# Antibody Fv variants against a DUF2188 domain-containing protein

Target, a DUF2188 domain-containing protein: MVKGDVDTYQEDGQWKNRPEGNDRASSTHDSKADAQAQGREMAADRGVEHVIKKQDGTIGEKNTYPRSRDPRDIAG

Starting Fv, numbered sequentially along each chain: VH: QVQLQQPGAELVMPGASVKLSCKASGYRFTAYNMHWVKQRPGEGLEWIGEINPLTGKTNDNQKFKGKATLTVDKSSSTAYMQLSSLTSEDSAVYYCAREGFFDYGGDALAYWGQGTSVTVSS VL: DIQMTQSPSSLSASLGGKVTITCKASQDIKNYLAWYQHKPGKGPRLLIHYTSNLQPGIPSRFSGSGSGRDYSFSISNLEPVDIATYYCLQYNKGFTFGAGTKLELK

This is the structural model for those sequences.
Amino acid sequence: MVKGDVDTYQEDGQWKNRPEGNDRASSTHDSKADAQAQGREMAADRGVEHVIKKQDGTIGEKNTYPRSRDPRDIAG
Amino acid sequence: QVQLQQPGAELVMPGASVKLSCKASGYRFTAYNMHWVKQRPGEGLEWIGEINPLTGKTNDNQKFKGKATLTVDKSSSTAYMQLSSLTSEDSAVYYCAREGFFDYGGDALAYWGQGTSVTVSS
Amino acid sequence: DIQMTQSPSSLSASLGGKVTITCKASQDIKNYLAWYQHKPGKGPRLLIHYTSNLQPGIPSRFSGSGSGRDYSFSISNLEPVDIATYYCLQYNKGFTFGAGTKLELK
Repeated sequence: MVKGDVDTYQEDGQWKNRPEGNDRASSTHDSKADAQAQGREMAADRGVEHVIKKQDGTIGEKNTYPRSRDPRDIAG
Repeated sequence: QVQLQQPGAELVMPGASVKLSCKASGYRFTAYNMHWVKQRPGEGLEWIGEINPLTGKTNDNQKFKGKATLTVDKSSSTAYMQLSSLTSEDSAVYYCAREGFFDYGGDALAYWGQGTSVTVSS
Repeated sequence: DIQMTQSPSSLSASLGGKVTITCKASQDIKNYLAWYQHKPGKGPRLLIHYTSNLQPGIPSRFSGSGSGRDYSFSISNLEPVDIATYYCLQYNKGFTFGAGTKLELK
């Protein structure tokens, strides 16, 4: 398992983003679309994969973010 | 590295409005919510609200409804808070703060600006 | 709204000693509790998140514990740099700071 992947998932009627390997959500949203969109931004910021889970916790979608076309590579 | 840059001070007149800025750098601006926190002289910290810079949606402390309005400018990676109808009760230091991520604070407010001191004087 | 009751409001302790600060929530906050150090002229500094997770670079003499509604924060082997005001923050539902604890050295 790659630590730091961003999961978008639903819990207690709220859509949330959480780093893999952590029980703690980093944001909550009223809608899947908003959670998924910001989760993608988080994954891109960190250079990690973005995993969108179904309501039952199984993987529904997985997106690998390539290193961006940012003019400067982020070292380290 | 994550930096949140705020002007040091604002002197404003009662009844006026002021727009406080928080310029972010060192990360993807739209990936994390920006928060605003108030501290009056000699008092504790008080959460004002947060904004999702990707969508513009806010979650505000009801106490500040009608007083504080949160916005962002994605192109300049800058968050704003406008304070309206200023009174002496609004004299305070105002901080912007960003949520953390994985082992760096989670949803806790992990990165802080140095604060803008707002003085409302006659 | 979740209310946070932080105790004590101030305390005085000796160098090398230990202090404990508590925060009590008005309802279960599921360990979503952070501790901050705040010195004049600077932004607050996150010390501990999710009850007990130390931020990188924070000395192990800082610790946190608790669950449910009741949370504690301790500083052992007190040093002069620890003079500050300390705040808890609940972030389970909305964001609510405790009233703060001013720490002084004798």

All structures and outcomes here are computed predictions, and none rests on a binding measurement.

## VH L54M and VL Y32Q

In the starting design, which is the first reference, VH Leu54 (CDR-H2) packs against the target helix at Ala37, Gln38 and Glu41, and VL Tyr32 (CDR-L1) against target Arg24. With methionine and glutamine in their places, the variant is predicted to bind worse. Its pose is uncertain. Both new side chains are more flexible and may pack less well, but their effects cannot be separated.

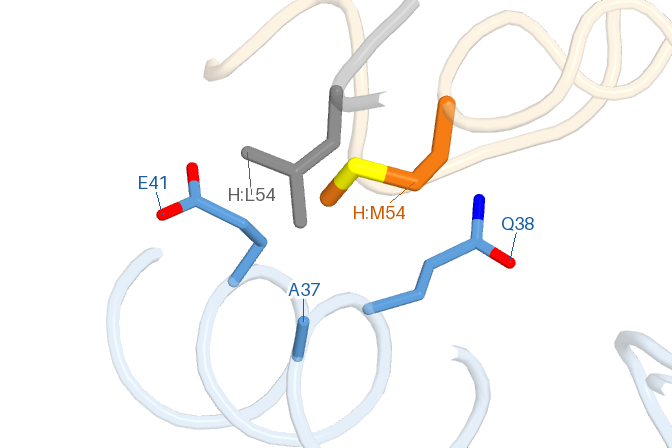
VH L54M beside target Ala37, Gln38 and Glu41, with the old side chain gray, the new one orange and target residues blue. The close-ups each come from a single predicted structure, whose polar contacts are dashed; the text follows the consensus of the predictions, so the two can differ.

## VH N33Q

VH Asn33 (CDR-H1) hydrogen-bonds to target Gln38. Lengthening it to glutamine is predicted to boost binding, and the variant becomes the reference. The same bond persists, so the extra methylene may simply let the amide reach its partner more comfortably.

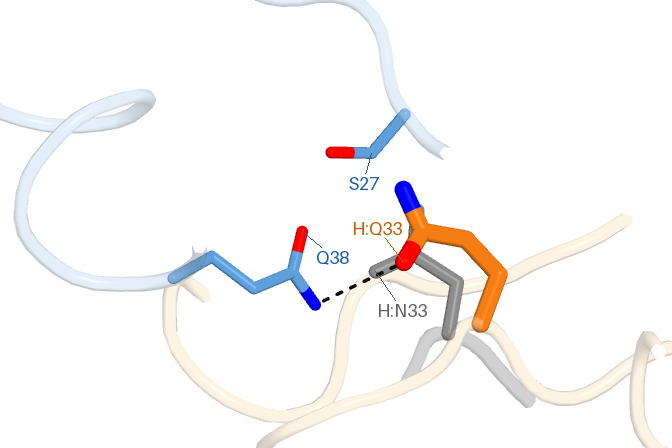
VH N33Q with target Ser27 and Gln38.

## VH F101G/F102W

In CDR-H3, VH Phe101 rests on target Pro19 and Arg46, while VH Phe102 only grazes target Pro19 and Asn22. Removing the first ring and enlarging the second is predicted to destabilize the complex severely. No reliable pose emerges. Lost packing at 101 is a plausible cause, although the tryptophan may contribute.

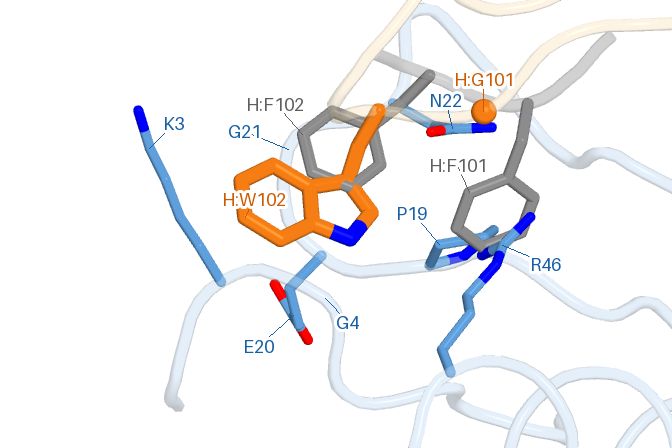
VH F101G/F102W with target Lys3, Gly4, Pro19, Asn22 and Arg46.

## VH F101L

Here leucine alone replaces VH Phe101, the ring lying against target Pro19 and Arg46. The variant is far inferior by the score and cannot be placed with confidence. Hydrophobicity alone seems insufficient, perhaps because a flat aromatic face suits proline and arginine better than a branched chain does.

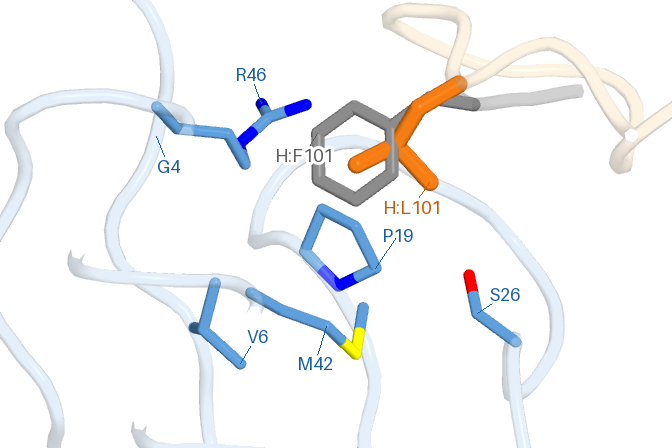
VH F101L with target Val6, Pro19, Met42 and Arg46.

## VH Y27R/R28I

These mutations shift a positive charge one place along CDR-H1. VH Tyr27 skims target Asp45. VH Arg28 forms a salt bridge with target Glu41, packs along Glu41, Ala44 and Asp45, and bonds to Asp45 through its backbone, though it also lies near the like-charged target Arg69. The pair is predicted to diminish binding sharply, and the pose is unresolved. Isoleucine cannot form the salt bridge, and losing the tyrosine may also unsettle the loop.

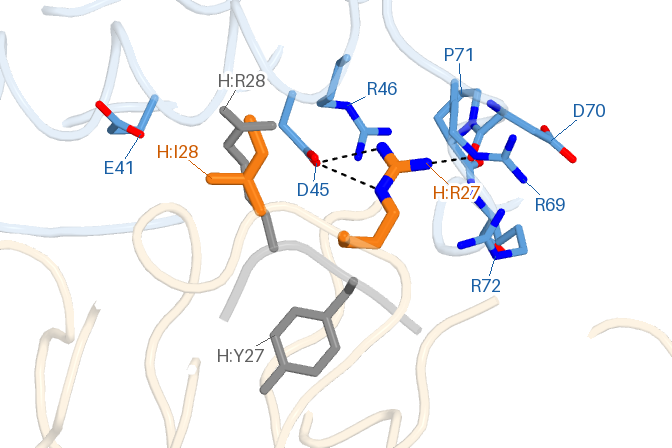
VH Y27R/R28I with target Glu41, Asp45 and Arg69.

## VH A31H

VH Ala31 (CDR-H1) sits against target Glu41 and Met42, with a backbone hydrogen bond to target Gln38. With histidine here, the Fv is predicted to bind much worse. There is no dependable pose to inspect, but a ring probably does not fit where a methyl group already meets the helix.

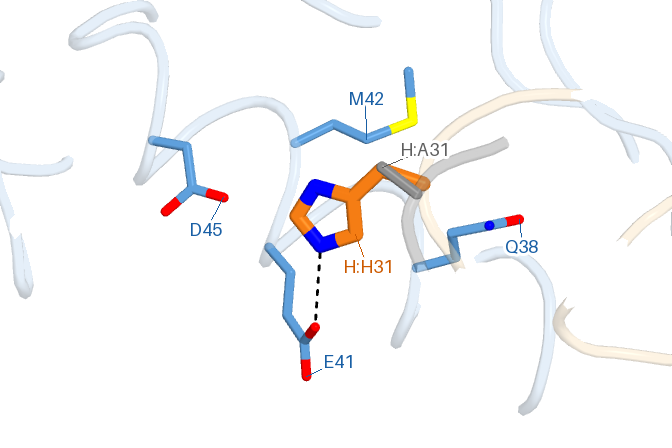
VH A31H with target Gln38, Glu41, Met42 and Asp45.

## VH F101Y/F102Y

Each mutation adds a hydroxyl to a CDR-H3 ring: VH Phe101 on target Pro19 and Arg46, and VH Phe102 at the edge of target Pro19 and Asn22. The variant is predicted to stabilize the complex greatly and is adopted as the reference.

VH Tyr101 keeps both partners, adds packing on target Gly4 and hydrogen-bonds to its backbone. VH Tyr102 lies across target Lys3, Gly4, Gly21 and Asn22, bonding to Asn22 through its own main chain. VH Asp107 also gains bonds to target Asn22 and Asp23, while VH Ala31 loses its bond to target Gln38. Rings with polar tips seem suited to this glycine-rich surface and its accessible backbone, though neither tyrosine can be credited alone.

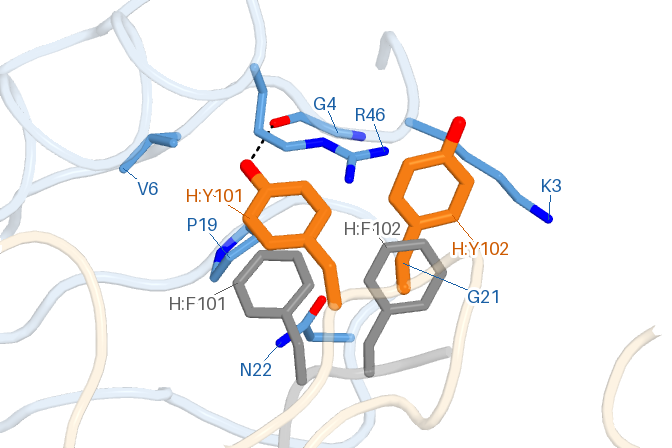
VH F101Y/F102Y with target Lys3, Gly4, Pro19, Gly21, Asn22 and Arg46.

## VH G105K and VL Y91W

VH Gly105 (CDR-H3), which brushes target Asp23, becomes lysine. VL Tyr91 (CDR-L3), which packs on and hydrogen-bonds to that aspartate and makes a backbone bond to target Arg24, becomes tryptophan. By the score, the result is markedly inferior.

VH Lys105 does form a salt bridge with target Asp23, but VL Trp91 now contacts only Arg24. The pose shifts, and VH Tyr101 leaves target Gly4 while VH Tyr102 leaves target Lys3. The added bulk probably displaces contacts worth more than the new ion pair.

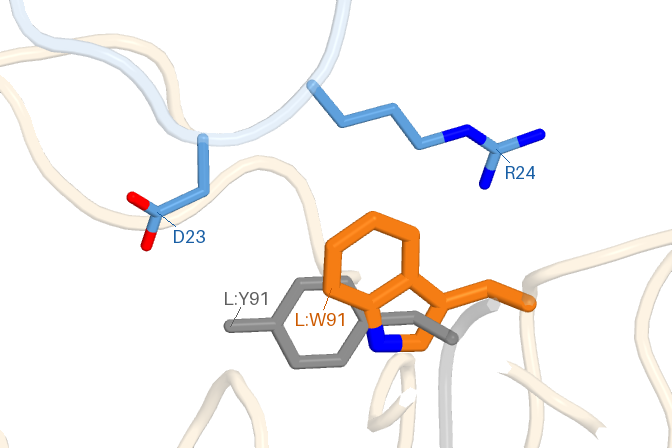
VL Y91W with target Asp23 and Arg24.

## VH G106W and VL Y32F

VH Gly106 (CDR-H3) lightly touches target Asn22 and Asp23. VL Tyr32 packs on target Asp23 and Arg24 and hydrogen-bonds to the Asp23 backbone. Together, tryptophan and phenylalanine at these sites are predicted to destabilize the complex heavily, leaving the pose undetermined. An indole may crowd the target loop, and the VL hydroxyl is lost at the same time.

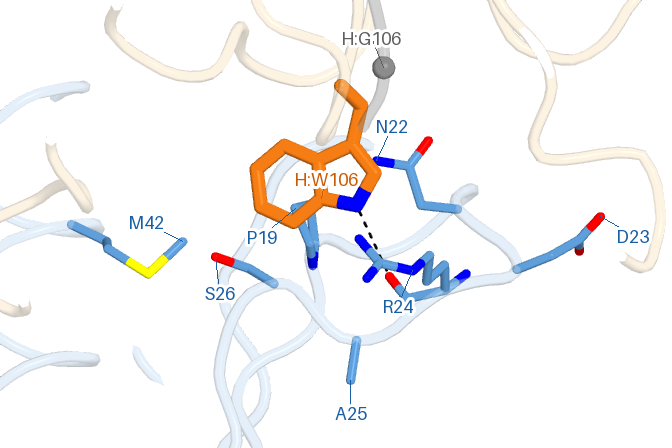
VH G106W with target Asn22, Asp23, Arg24 and Ser26.

## VH Y102F/D103N

VH Tyr102 covers target Lys3, Gly4, Gly21 and Asn22, and its CDR-H3 neighbor Asp103 forms a salt bridge with target Arg46. Removing the hydroxyl and the charge is predicted to diminish binding drastically. No trustworthy pose results. Either the weakened attraction to the arginine or a less well seated ring could be responsible.

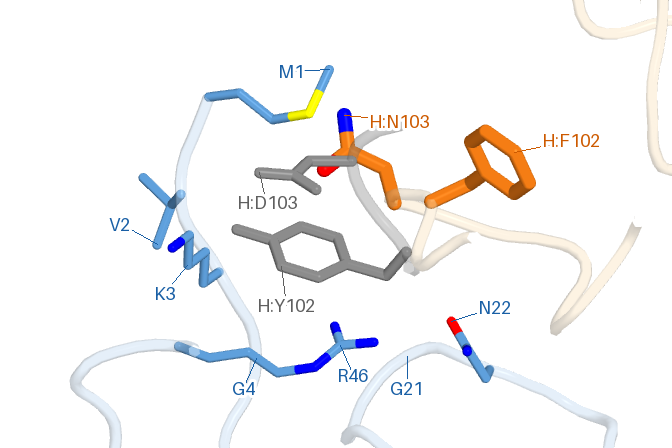
VH Y102F/D103N with target Lys3, Gly4, Gly21, Asn22 and Arg46.

## VH Q33N

This mutation returns VH Gln33, a hydrogen-bond partner of target Gln38, to asparagine. The variant is predicted to bind worse. The shorter amide now scarcely reaches Gln38. Glutamine is thus favored in two backgrounds, which suggests that length matters here.

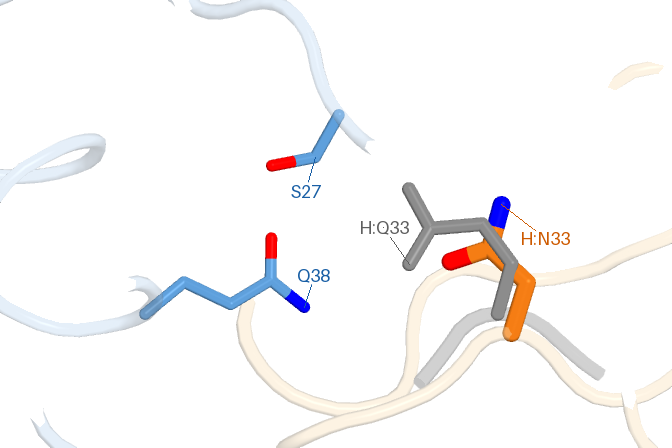
VH Q33N with target Ser27 and Gln38.

## VH R28H

Histidine replaces VH Arg28, which pairs with target Glu41 and lies along Ala44 and Asp45. A large drop in binding is predicted. VH His28 retains the packing and the backbone bond to target Asp45, but offers Glu41 only a hydrogen bond. A long, charged side chain probably suits this acidic helix face better than a short, mostly neutral ring.

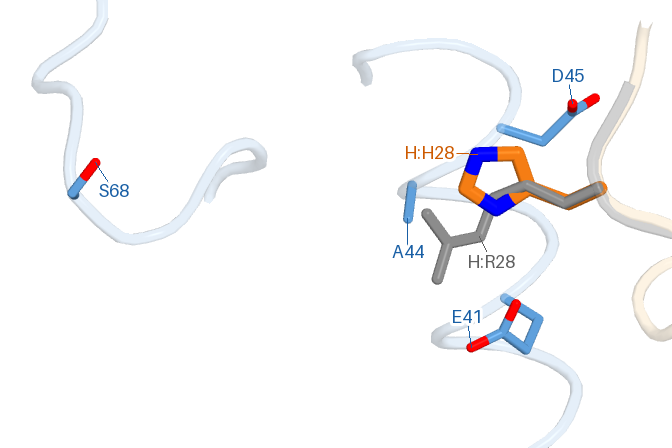
VH R28H with target Glu41, Ala44 and Asp45.

## VH E99M/G106S

Both CDR-H3 residues make only marginal contact, VH Glu99 with target Ser26 and VH Gly106 with target Asn22 and Asp23. The variant with methionine and serine is superior by the score and takes over as the reference.

VH Met99 packs on target Ser26. VH Ser106 hydrogen-bonds to both the side chain and backbone of target Asp23, as VH Asp107 gives up some contact there. Further away, VH Tyr32 gains packing on target Met42 and VH Lys57 a salt bridge with target Asp34. A small donor beside Asp23 and the removal of a negative charge could both help.

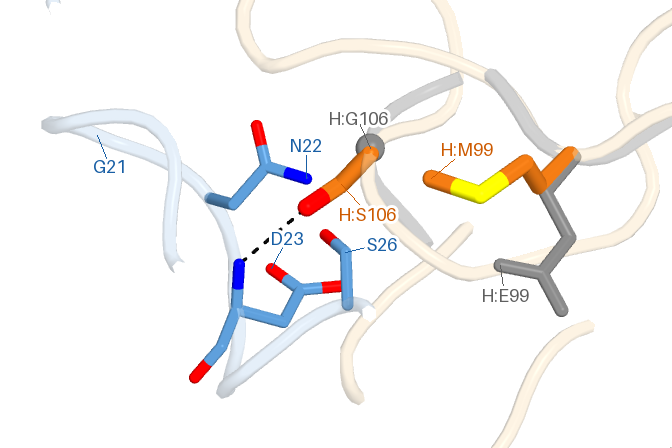
VH E99M/G106S with target Gly21, Asn22, Asp23 and Ser26.

## VH Y32F/D107E

VH Tyr32 (CDR-H1) packs on target Met42 and Asp45 and hydrogen-bonds to the latter. VH Asp107 (CDR-H3) bonds to target Asn22 and Ser26 and to the backbone of Asp23 and Arg24, despite the nearby charge of Asp23. These two conservative mutations are predicted to destabilize the complex.

VH Phe32 makes only glancing contact with the helix, and VH Glu107 keeps just the packing on target Arg24. VL His49 and Tyr91 also lose their bonds to target Asp23. The hydroxyl, the shorter carboxylate or both appear to be needed for this polar network.

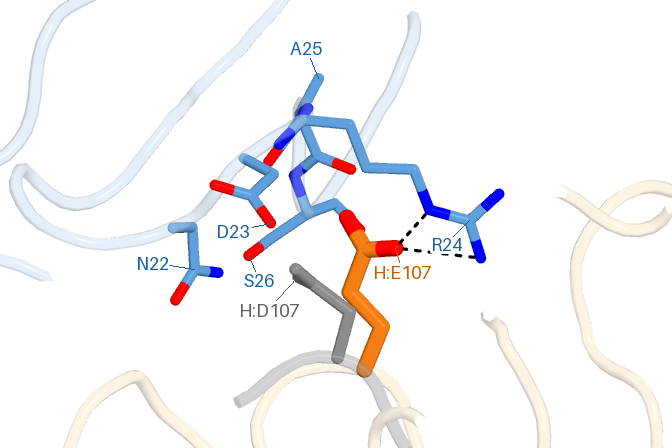
VH D107E with target Asn22, Asp23, Arg24 and Ser26.

## VH Y101G and VL Y91D

VH Tyr101 engages target Gly4, Pro19 and Arg46, while VL Tyr91 bonds to target Asp23 and Arg24. Exchanging them for glycine and aspartate gives a variant predicted to bind far worse. VL Asp91 gains a salt bridge with target Arg24 but loses the bond to Asp23, and VH Gly101 makes only a backbone bond to target Arg46. As with the earlier glycine and leucine, the missing ring at 101 is a likely cause.

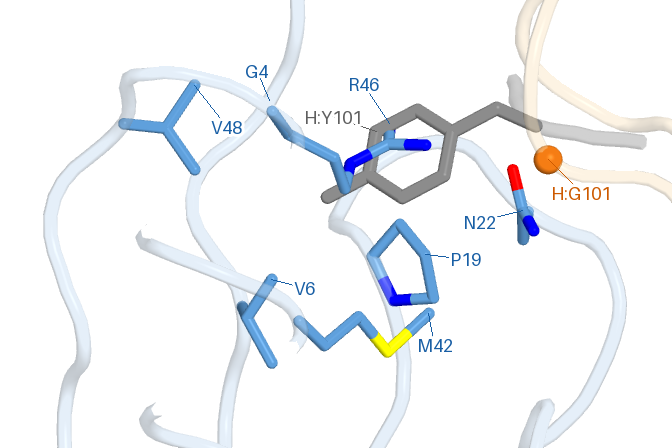
VH Y101G with target Gly4, Val6, Pro19 and Arg46.

## VH R28M/L54F

Both sites face the target helix, VH Arg28 at Glu41, Ala44 and Asp45, and VH Leu54 at Ala37, Gln38 and Glu41. With methionine and phenylalanine, the Fv is inferior by the score. Both new residues pack on the same partners, but the Glu41 salt bridge disappears, as does the bond from VH Gln33 to target Gln38. VH Lys57 switches from target Asp34 to Asp30. Packing alone apparently does not replace the lost polar contacts.

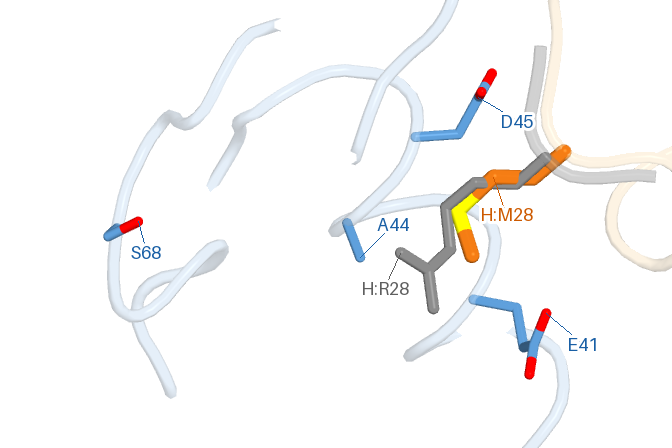
VH R28M with target Glu41, Ala44 and Asp45.

## VH Y27R/K57M

VH Tyr27 has only slight contact with target Asp45, whereas VH Lys57 (CDR-H2) forms a salt bridge with target Asp34. Arginine at 27 with methionine at 57 is predicted to diminish binding steeply. The pose is again uncertain. Methionine cannot keep the salt bridge, but both variants carrying Y27R fare poorly, so the tyrosine may also support the shape of CDR-H1.

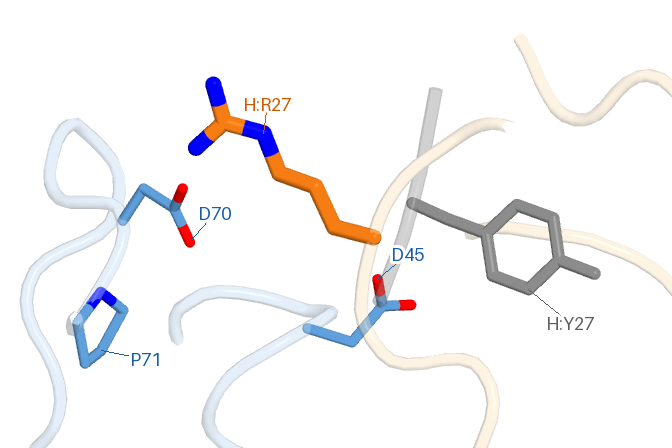
VH Y27R with target Asp45, Asp70 and Pro71.

## VL Y32F/Y50F

VL Tyr32 now packs on target Asp23 and Arg24, and VL Tyr50 (CDR-L2) on Asp23, neither making a hydrogen bond. Removing both hydroxyls leaves predicted binding essentially unchanged, and the reference is retained. The phenylalanines preserve that packing, so the rings seem sufficient. This also hints that G106W was the main problem when paired with VL Y32F, although the background differed.

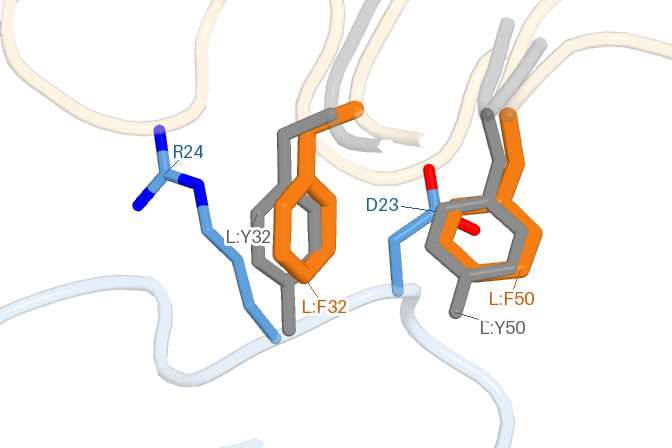
VL Y32F/Y50F with target Asp23 and Arg24.

## The resulting design and what the predictions favor

The best design carries VH N33Q/E99M/F101Y/F102Y/G106S with VL unchanged. It is predicted to bind far better than the starting Fv, and its interface is modelled with confidence.

Final sequence: VH: QVQLQQPGAELVMPGASVKLSCKASGYRFTAYQMHWVKQRPGEGLEWIGEINPLTGKTNDNQKFKGKATLTVDKSSSTAYMQLSSLTSEDSAVYYCARMGYYDYGSDALAYWGQGTSVTVSS VL: DIQMTQSPSSLSASLGGKVTITCKASQDIKNYLAWYQHKPGKGPRLLIHYTSNLQPGIPSRFSGSGSGRDYSFSISNLEPVDIATYYCLQYNKGFTFGAGTKLELK

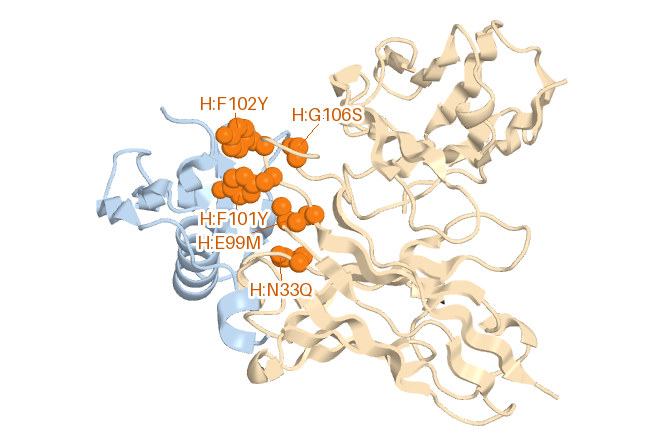
The whole final complex, with the target pale blue, the Fv pale orange and side chains that differ from the start as orange spheres.

Along the target helix from Asp34 to Arg46, the predictions favor matched charges and well-placed hydrogen bonds: VH Arg28 for Glu41, VH Gln33 for Gln38 and a small residue at VH 31. With less certainty, since they were changed only in pairs, they also favor keeping VH Tyr27, Tyr32, Leu54, Lys57 and Asp103.

On the surface formed by target Lys3, Gly4, Pro19, Gly21, Asn22 and Arg46, they favor an aromatic ring at VH 101, and most of all tyrosines at both 101 and 102. Around target Asn22 to Ser26, the preferred set is short polar VH Ser106 and Asp107, together with VH Met99 and VL Tyr91. Either tyrosine or phenylalanine serves at VL 32 and 50.

The changes to avoid are removing the ring at VH 101, dropping the charge at VH 28, and adding bulk at VH 31 or, probably, VH 105 and 106. In these models, a new salt bridge to target Asp23 or Arg24 does not make up for the packing and hydrogen bonds lost alongside it.